# Editing a nanobody against a HigA2-like helix-turn-helix domain

The starting design was a nanobody resting its CDR loops and one framework face against a bacterial HigA2-like helix-turn-helix domain-containing protein.

Target sequence: MADDLGLTDVDAYMMELKAKLYTKSSALIKASKYTHEQIAHQMGTSRSRISRIANHGENNVSIELLIKLIATLEGKQAIKFAA

Starting nanobody: QVQLVESGGGLVQAGGSLRLSCAASGNLSNVDAMGWYRQTPGSQRELVATIYFENGRFAGNTNYVDSVKGRFTISGDNAKNTVYLQMSSLKPEDTAVYYCNLDKKDEELGRYDEYWGQGTQVTVSS

Residues are numbered sequentially along each chain, not by an antibody scheme. All structures here were modelled, and every effect on binding comes from a computed interface score rather than an experiment.

The site centred on a short target helix running from Arg47 to Asn55, together with its flanking loops. The target's Arg52 formed salt bridges with the binder's Asp32 in CDR1 and Asp103 in CDR3, while the binder's Ala33, Thr50 and Tyr52 packed around it. The target's Ser48 hydrogen-bonded to Asn101, Asp103 and Glu114 in CDR3. From the framework, Tyr37 and Leu47 lay against the helix, and Asn63 and Tyr64 hydrogen-bonded to the target's Asn55.

## A33P + Y52D

With A33P + Y52D, predicted affinity decreased. The binder's Ala33 and Tyr52 had both leaned on the target's Arg52, with the CDR2 tyrosine also reaching Gly57 and Glu58. The variant could not be placed reliably, so the effect of stiffening CDR1 could not be separated from that of losing the ring.

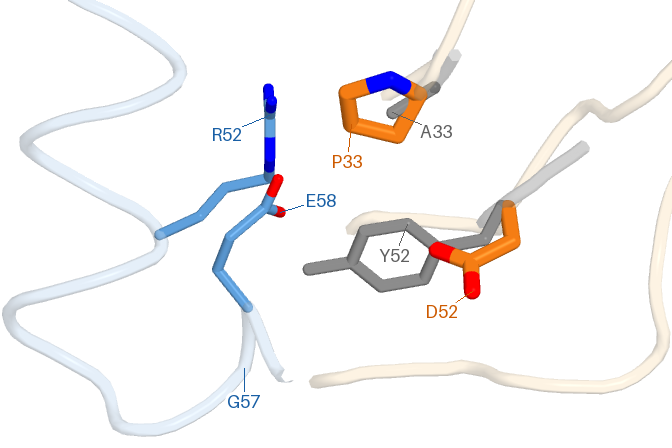
Y52D and A33P on the earlier pose near target Arg52, Gly57 and Glu58, with old side chains gray, new ones orange and target residues blue. Throughout, dashed lines are the polar contacts of just the one model drawn; the text goes by what most predictions agree on, which may be fewer bonds.

## F53Y + E114D

F53Y + E114D ranked higher and became the best design so far. Binder position 53, in CDR2, made no lasting contact with either ring. Glu114 had hydrogen-bonded to the side chain and backbone of the target's Ser48; the shorter Asp114 kept those bonds and added the backbone of Arg47. The binder's Arg45 also traded an awkward approach to that like-charged arginine for a backbone hydrogen bond. Aspartate suits the exposed amides at the start of a helix, which plausibly explains the gain, although it was not tested alone.

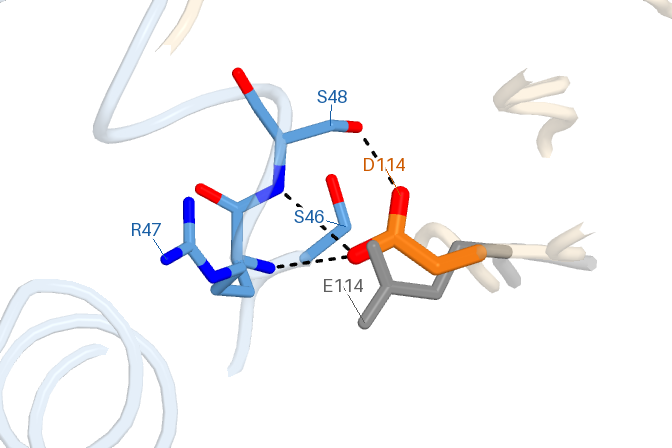
E114D beside target Ser46, Arg47 and Ser48.

## D32W + Y112E

Predicted binding was sharply reduced by D32W + Y112E, and no dependable pose emerged. Bulky tryptophan replaced the binder aspartate paired with the target's Arg52. In CDR3, glutamate replaced the ring lying against the target's Ser46 and Arg49, offering a complementary charge but much less packing surface.

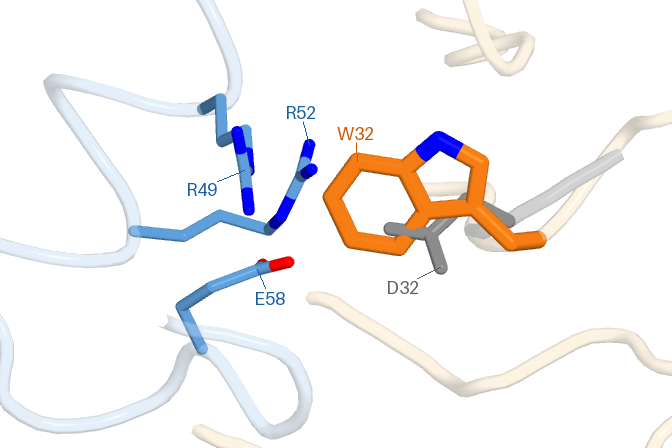
D32W on the earlier pose, near target Arg49, Arg52 and Glu58.

## D103N + D114N

The D103N + D114N design was far inferior by the score. The binder's Asp103 had bridged to the target's Arg52 and bonded to Ser46 and Ser48, while Asp114 held the start of the helix. Asparagine preserves size but removes charge, so the lack of a convincing complex suggests that this arginine-rich surface needed at least one of those carboxylates.

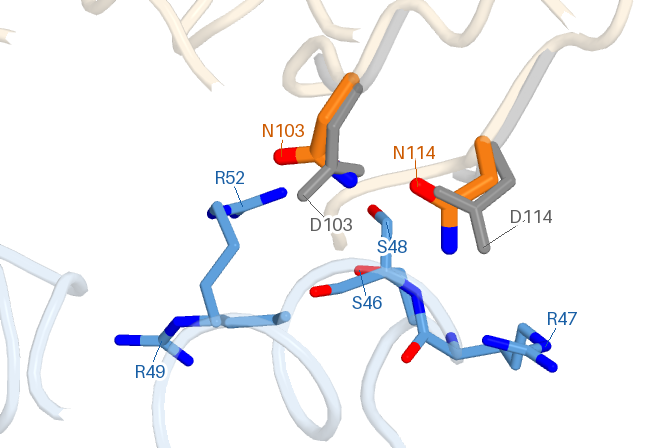
D103N and D114N on the earlier pose, with target Ser46, Arg47, Ser48, Arg49 and Arg52.

## D32N + K105Y

D32N + K105Y was predicted to strengthen binding, and both edits were kept. The binder's Asp32 had paired with the target's Arg52 but sat close to the negative Glu58. Neutral Asn32 gave up the salt bridge and hydrogen-bonded to Glu58, perhaps relieving repulsion. Position 105 in CDR3 had no stable contact before or after. Further along that loop, Arg111 met the target's Gly44 and Tyr112 gained a backbone-to-backbone bond with Ser46, while Asp103 lost its bond to Ser48.

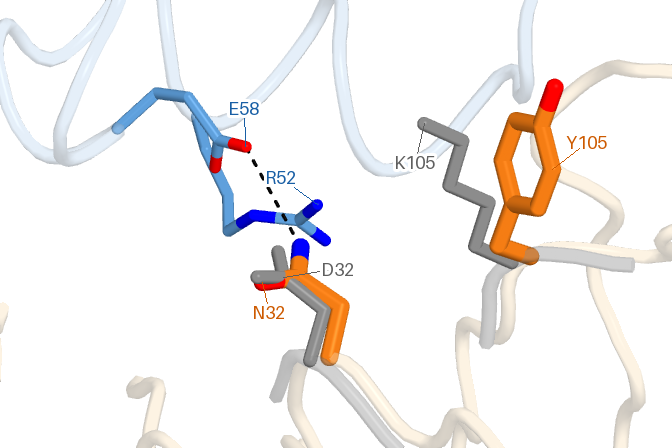
D32N and K105Y, with target Arg52 and Glu58.

## Y52L + Y112I

Y52L + Y112I ranked far below the best design so far, with its placement uncertain. The binder's Tyr52 had packed against the target's Arg52 and bonded to the backbone of Gly57 and Glu58, while Tyr112 rested on Arg49. Aliphatic side chains supply neither a flat ring nor a hydroxyl, which may have mattered on this polar surface.

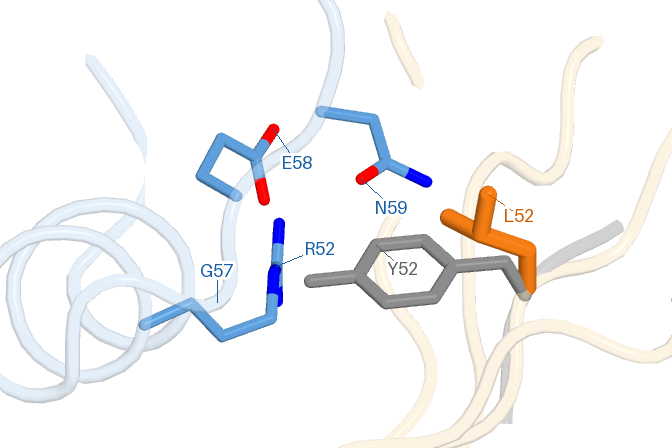
Y52L on the earlier pose, beside target Arg52, Gly57, Glu58 and Asn59.

## A33D + D103Y

Predicted affinity decreased steeply with A33D + D103Y. The binder's Ala33 had only grazed the target's Arg52, whereas Asp103 supplied its salt bridge. The model gave no trustworthy pose, so a carboxylate in CDR1 apparently could not make up for a large neutral ring at 103.

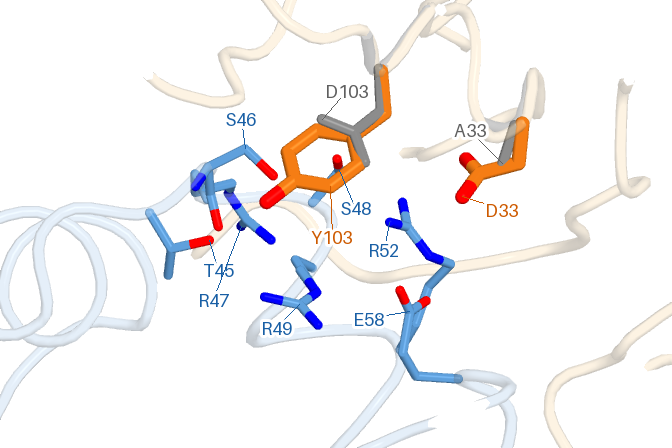
D103Y and A33D on the earlier pose, near target Ser46, Ser48, Arg49 and Arg52.

## A33V + D114W

A33V + D114W was predicted to weaken binding greatly, and the complex was poorly defined. Valine added modest bulk to the binder beside the target's Arg52. Tryptophan was the more drastic change, since an indole cannot accept the hydrogen bonds that Asp114 had received at the target's Arg47 and Ser48.

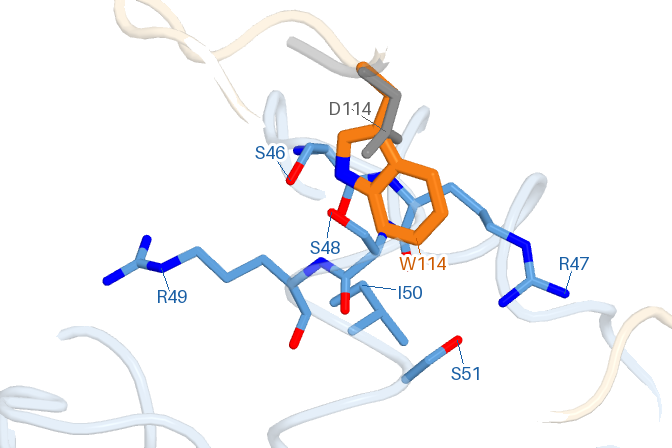
D114W on the earlier pose, near target Ser46, Arg47, Ser48 and Ser51.

## N32S + D114T

Combining N32S + D114T left predicted binding much reduced. The binder's Asn32 had bonded to the target's Glu58, and Asp114 to Arg47 and Ser48. Small hydroxyl side chains might lack the reach for the first role and the charge for the second, but the pose was too uncertain to tell.

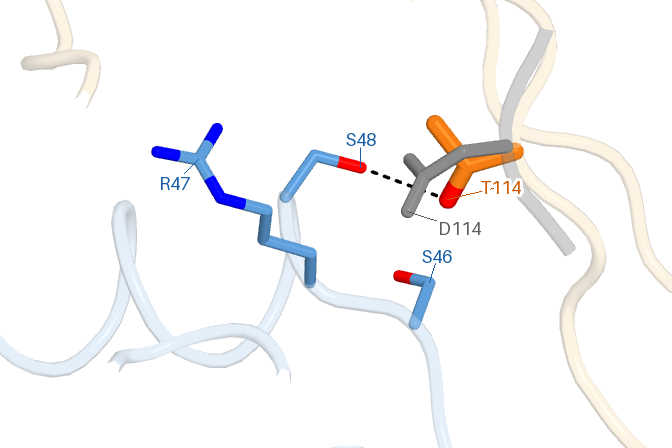
D114T beside target Ser46, Arg47 and Ser48.

## A33D + D114Y

By the score, A33D + D114Y was greatly inferior, and it found no reliable placement. The binder gained an acid near the target's Arg52 but lost the compact one at Arg47 and Ser48. Tyrosine's hydroxyl probably lay too far out to take over those hydrogen bonds.

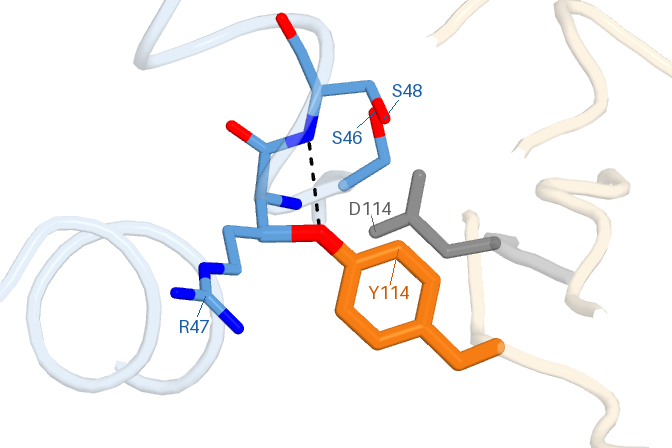
D114Y beside target Ser46, Arg47 and Ser48.

## A33S + Y52G

A33S + Y52G ranked lower. The binder's Ser33 packed against the target's Arg52 more than alanine had, but Gly52 retained none of the tyrosine's contacts with Arg52, Gly57 and Glu58. Removing that side chain with nothing in its place was the likelier cost.

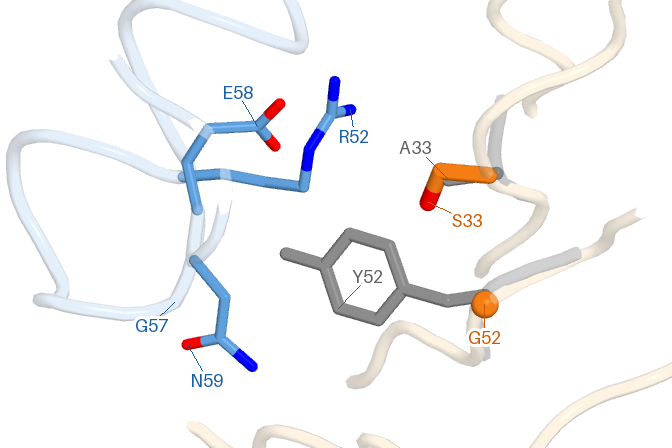
Y52G and A33S near target Arg52, Gly57, Glu58 and Asn59.

## D103Q + D113T

A large drop in predicted affinity followed D103Q + D113T. In CDR3, Asp113 had only brushed the target's Ser46, while Asp103 bonded to it and paired with Arg52. No credible pose was found; losing the salt bridge seems the stronger explanation, though both charges went together.

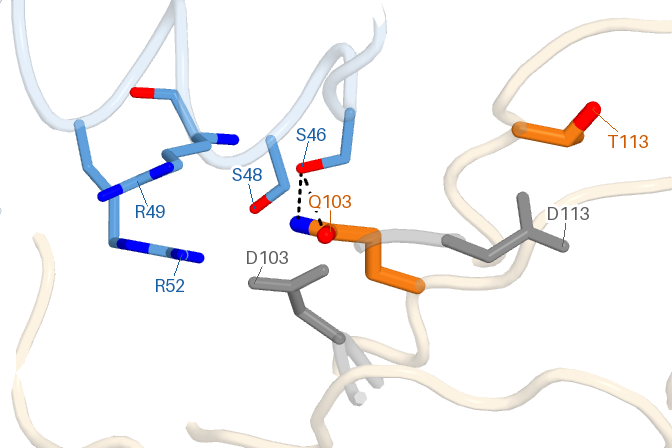
D103Q and D113T with target Ser46, Ser48, Arg49 and Arg52.

## Y52D + E54K

With Y52D + E54K, predicted affinity increased, giving a new best design so far. The binder's Asp52 abandoned the tyrosine's contacts and hydrogen-bonded to the target's Asn59. Position 54 in CDR2 had no persistent contact either way, though lysine offset the new negative charge. The binder's Ala33 settled against Arg52, Asn63 bonded to the Asn55 backbone and Tyr112 reached Asn60, while Leu47 left Asn55. Y52D had ranked lower alongside A33P in the starting design, so its value seems to have depended on context.

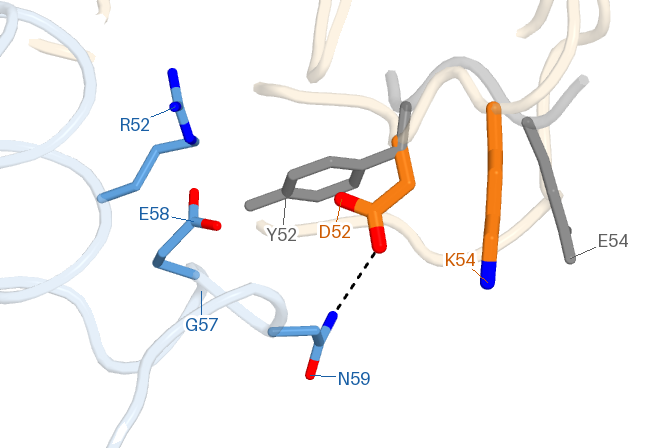
Y52D and E54K with target Arg52, Gly57, Glu58 and Asn59.

## N32D + Y112L

N32D + Y112L ranked much lower and could not be positioned with confidence. The binder's Asn32 had been bonding to the target's Glu58 and Asn60, so restoring aspartate risked renewed repulsion. Leucine at 112 removed both the ring against Arg49 and the capacity for a side-chain bond to Asn60.

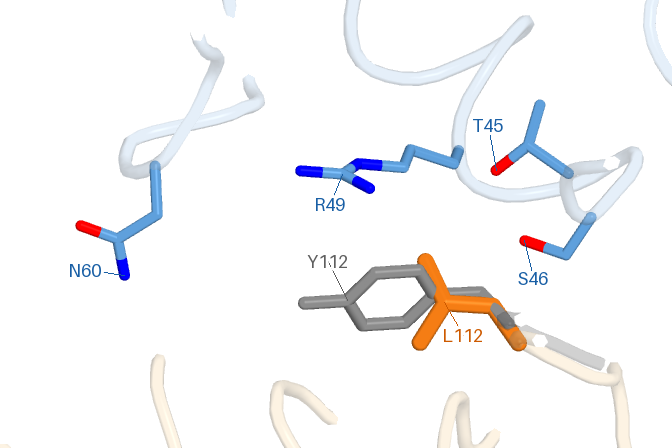
Y112L near target Thr45, Ser46, Arg49 and Asn60.

## D52L + R111G

Predicted binding was reduced for D52L + R111G. The binder's Leu52 touched the target's Asn59 but could not hydrogen-bond as aspartate had, and Gly111 lost the arginine's contact with Gly44. The binder's Asp103 moved away from Glu58 but also stopped packing against Arg52. New packing by its Tyr37, Asn63 and Tyr112 apparently did not compensate.

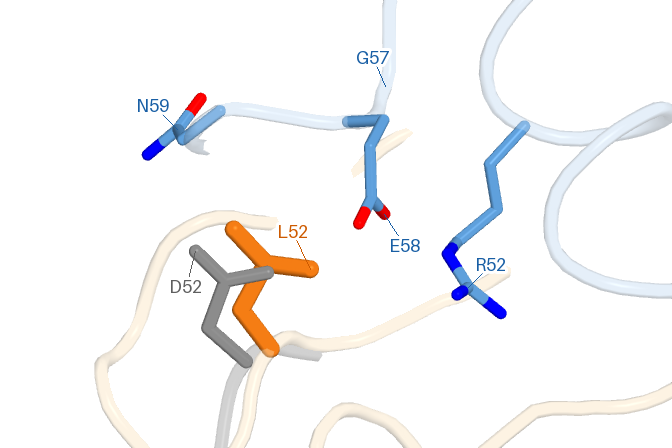
D52L near target Arg52, Gly57, Glu58 and Asn59.

## D103N + R111F

The pair D103N + R111F was predicted to weaken binding substantially, leaving the pose unresolved. Phenylalanine replaced the binder arginine resting on the target's Gly44, and asparagine removed the charge facing Arg52. Asp114 was intact this time, which strengthened the suspicion that Asp103 mattered in its own right.

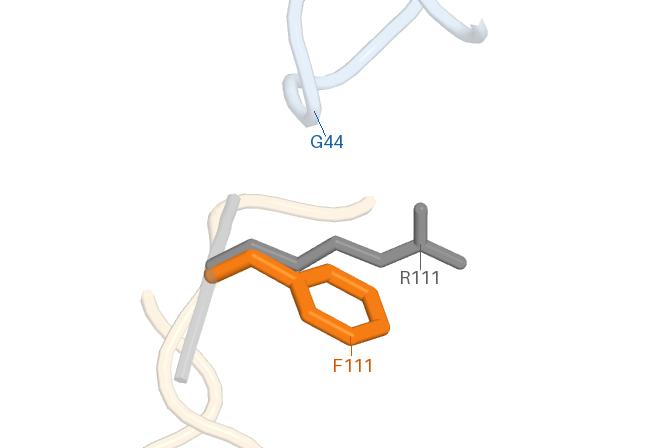
R111F on the earlier pose, beside target Gly44.

## N32S + D114N

N32S + D114N proved far inferior by the score. The binder's Ser32 lost the bonds to the target's Glu58 and Asn60 and merely skimmed Arg52. Asn114 still bonded to Ser48 but no longer to the Arg47 backbone, and the binder's Tyr112 lost its backbone bond to Ser46. An amide therefore seemed only a partial stand-in for the carboxylate, though either edit could have driven the decline.

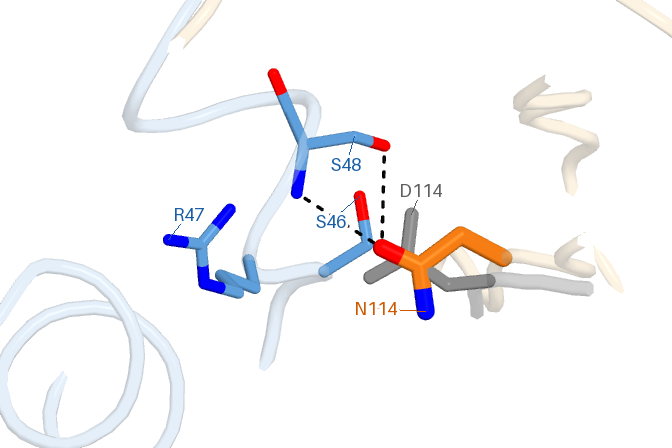
D114N beside target Ser46, Arg47 and Ser48.

## A33P + R111P

Predicted affinity decreased markedly for A33P + R111P. The binder's Pro33 stayed against the target's Arg52, while Pro111 left Gly44 to pack on Arg49 and make a backbone bond with Thr45. The binder's Tyr37 switched its hydrogen bond from Ser48 to Arg52, and its Gln44 reached His36. Bonds from binder Asn32 to Glu58 and binder Arg45 to Arg47 disappeared, suggesting that the prolines had shifted the nanobody into a poorer fit.

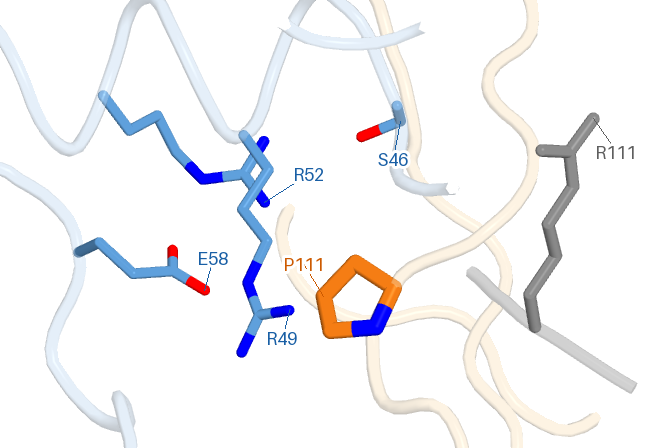
R111P, with the old binder laid onto the new pose, near target Ser46, Arg49, Arg52 and Glu58.

## D113T + D114Q

D113T + D114Q ranked far lower, without a well-defined complex. The binder's Asp113 had been peripheral, lightly touching the target's Ser46, whereas Asp114 was bonded to Arg47 and Ser48. Longer, neutral glutamine probably matched that site poorly.

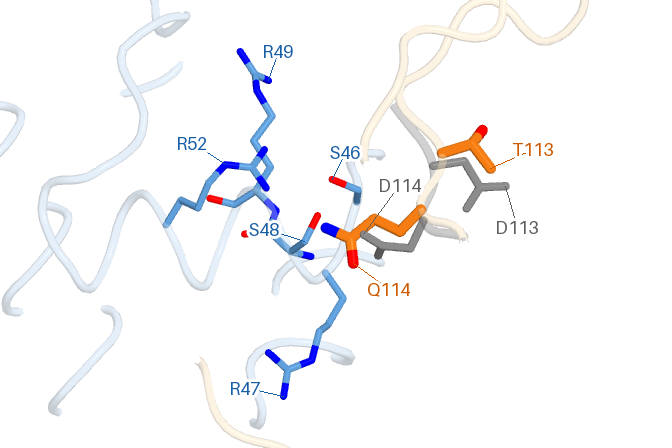
D114Q and D113T on the earlier pose, with target Ser46, Arg47, Ser48, Arg49 and Arg52.

## The final design and what the target favors

The best design overall carried D32N + Y52D + F53Y + E54K + K105Y + E114D. It ranked far above the start, and its interface was confidently predicted.

Final nanobody: QVQLVESGGGLVQAGGSLRLSCAASGNLSNVNAMGWYRQTPGSQRELVATIDYKNGRFAGNTNYVDSVKGRFTISGDNAKNTVYLQMSSLKPEDTAVYYCNLDKYDEELGRYDDYWGQGTQVTVSS

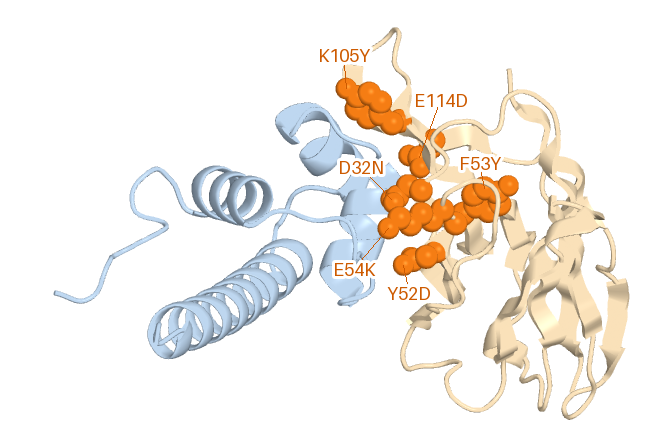
The final complex, with the target pale blue, the binder pale orange and side chains that differ from the start as orange spheres.

Because edits came in pairs, preferences at single positions remain inferences. The predictions most consistently favored two short acids in CDR3: Asp103 paired with the target's Arg52, and Asp114 bonded to Arg47 and Ser48 at the start of the helix. Every design with a neutral residue at either position ranked far lower, as did every design replacing the binder's Tyr112, which lay against the target's Arg49 and bonded to Asn60.

Toward the target's loop from Glu58 to Asn60, the predictions favored polar partners: neutral asparagine at binder position 32 and aspartate at 52, the latter accompanied by Lys54. They also favored keeping the binder's small Ala33 beside Arg52 and its Arg111 against Gly44. Framework residues Tyr37, Leu47, Asn63 and Tyr64 supported the interface but were never varied, and direct contacts did not explain any contribution from the binder's Tyr53, Lys54 or Tyr105.

On these predictions, a binder should avoid neutral or bulky replacements for the two CDR3 aspartates, loss of the tyrosine at 112, leucine or glycine at 52, and proline at the loop positions tried.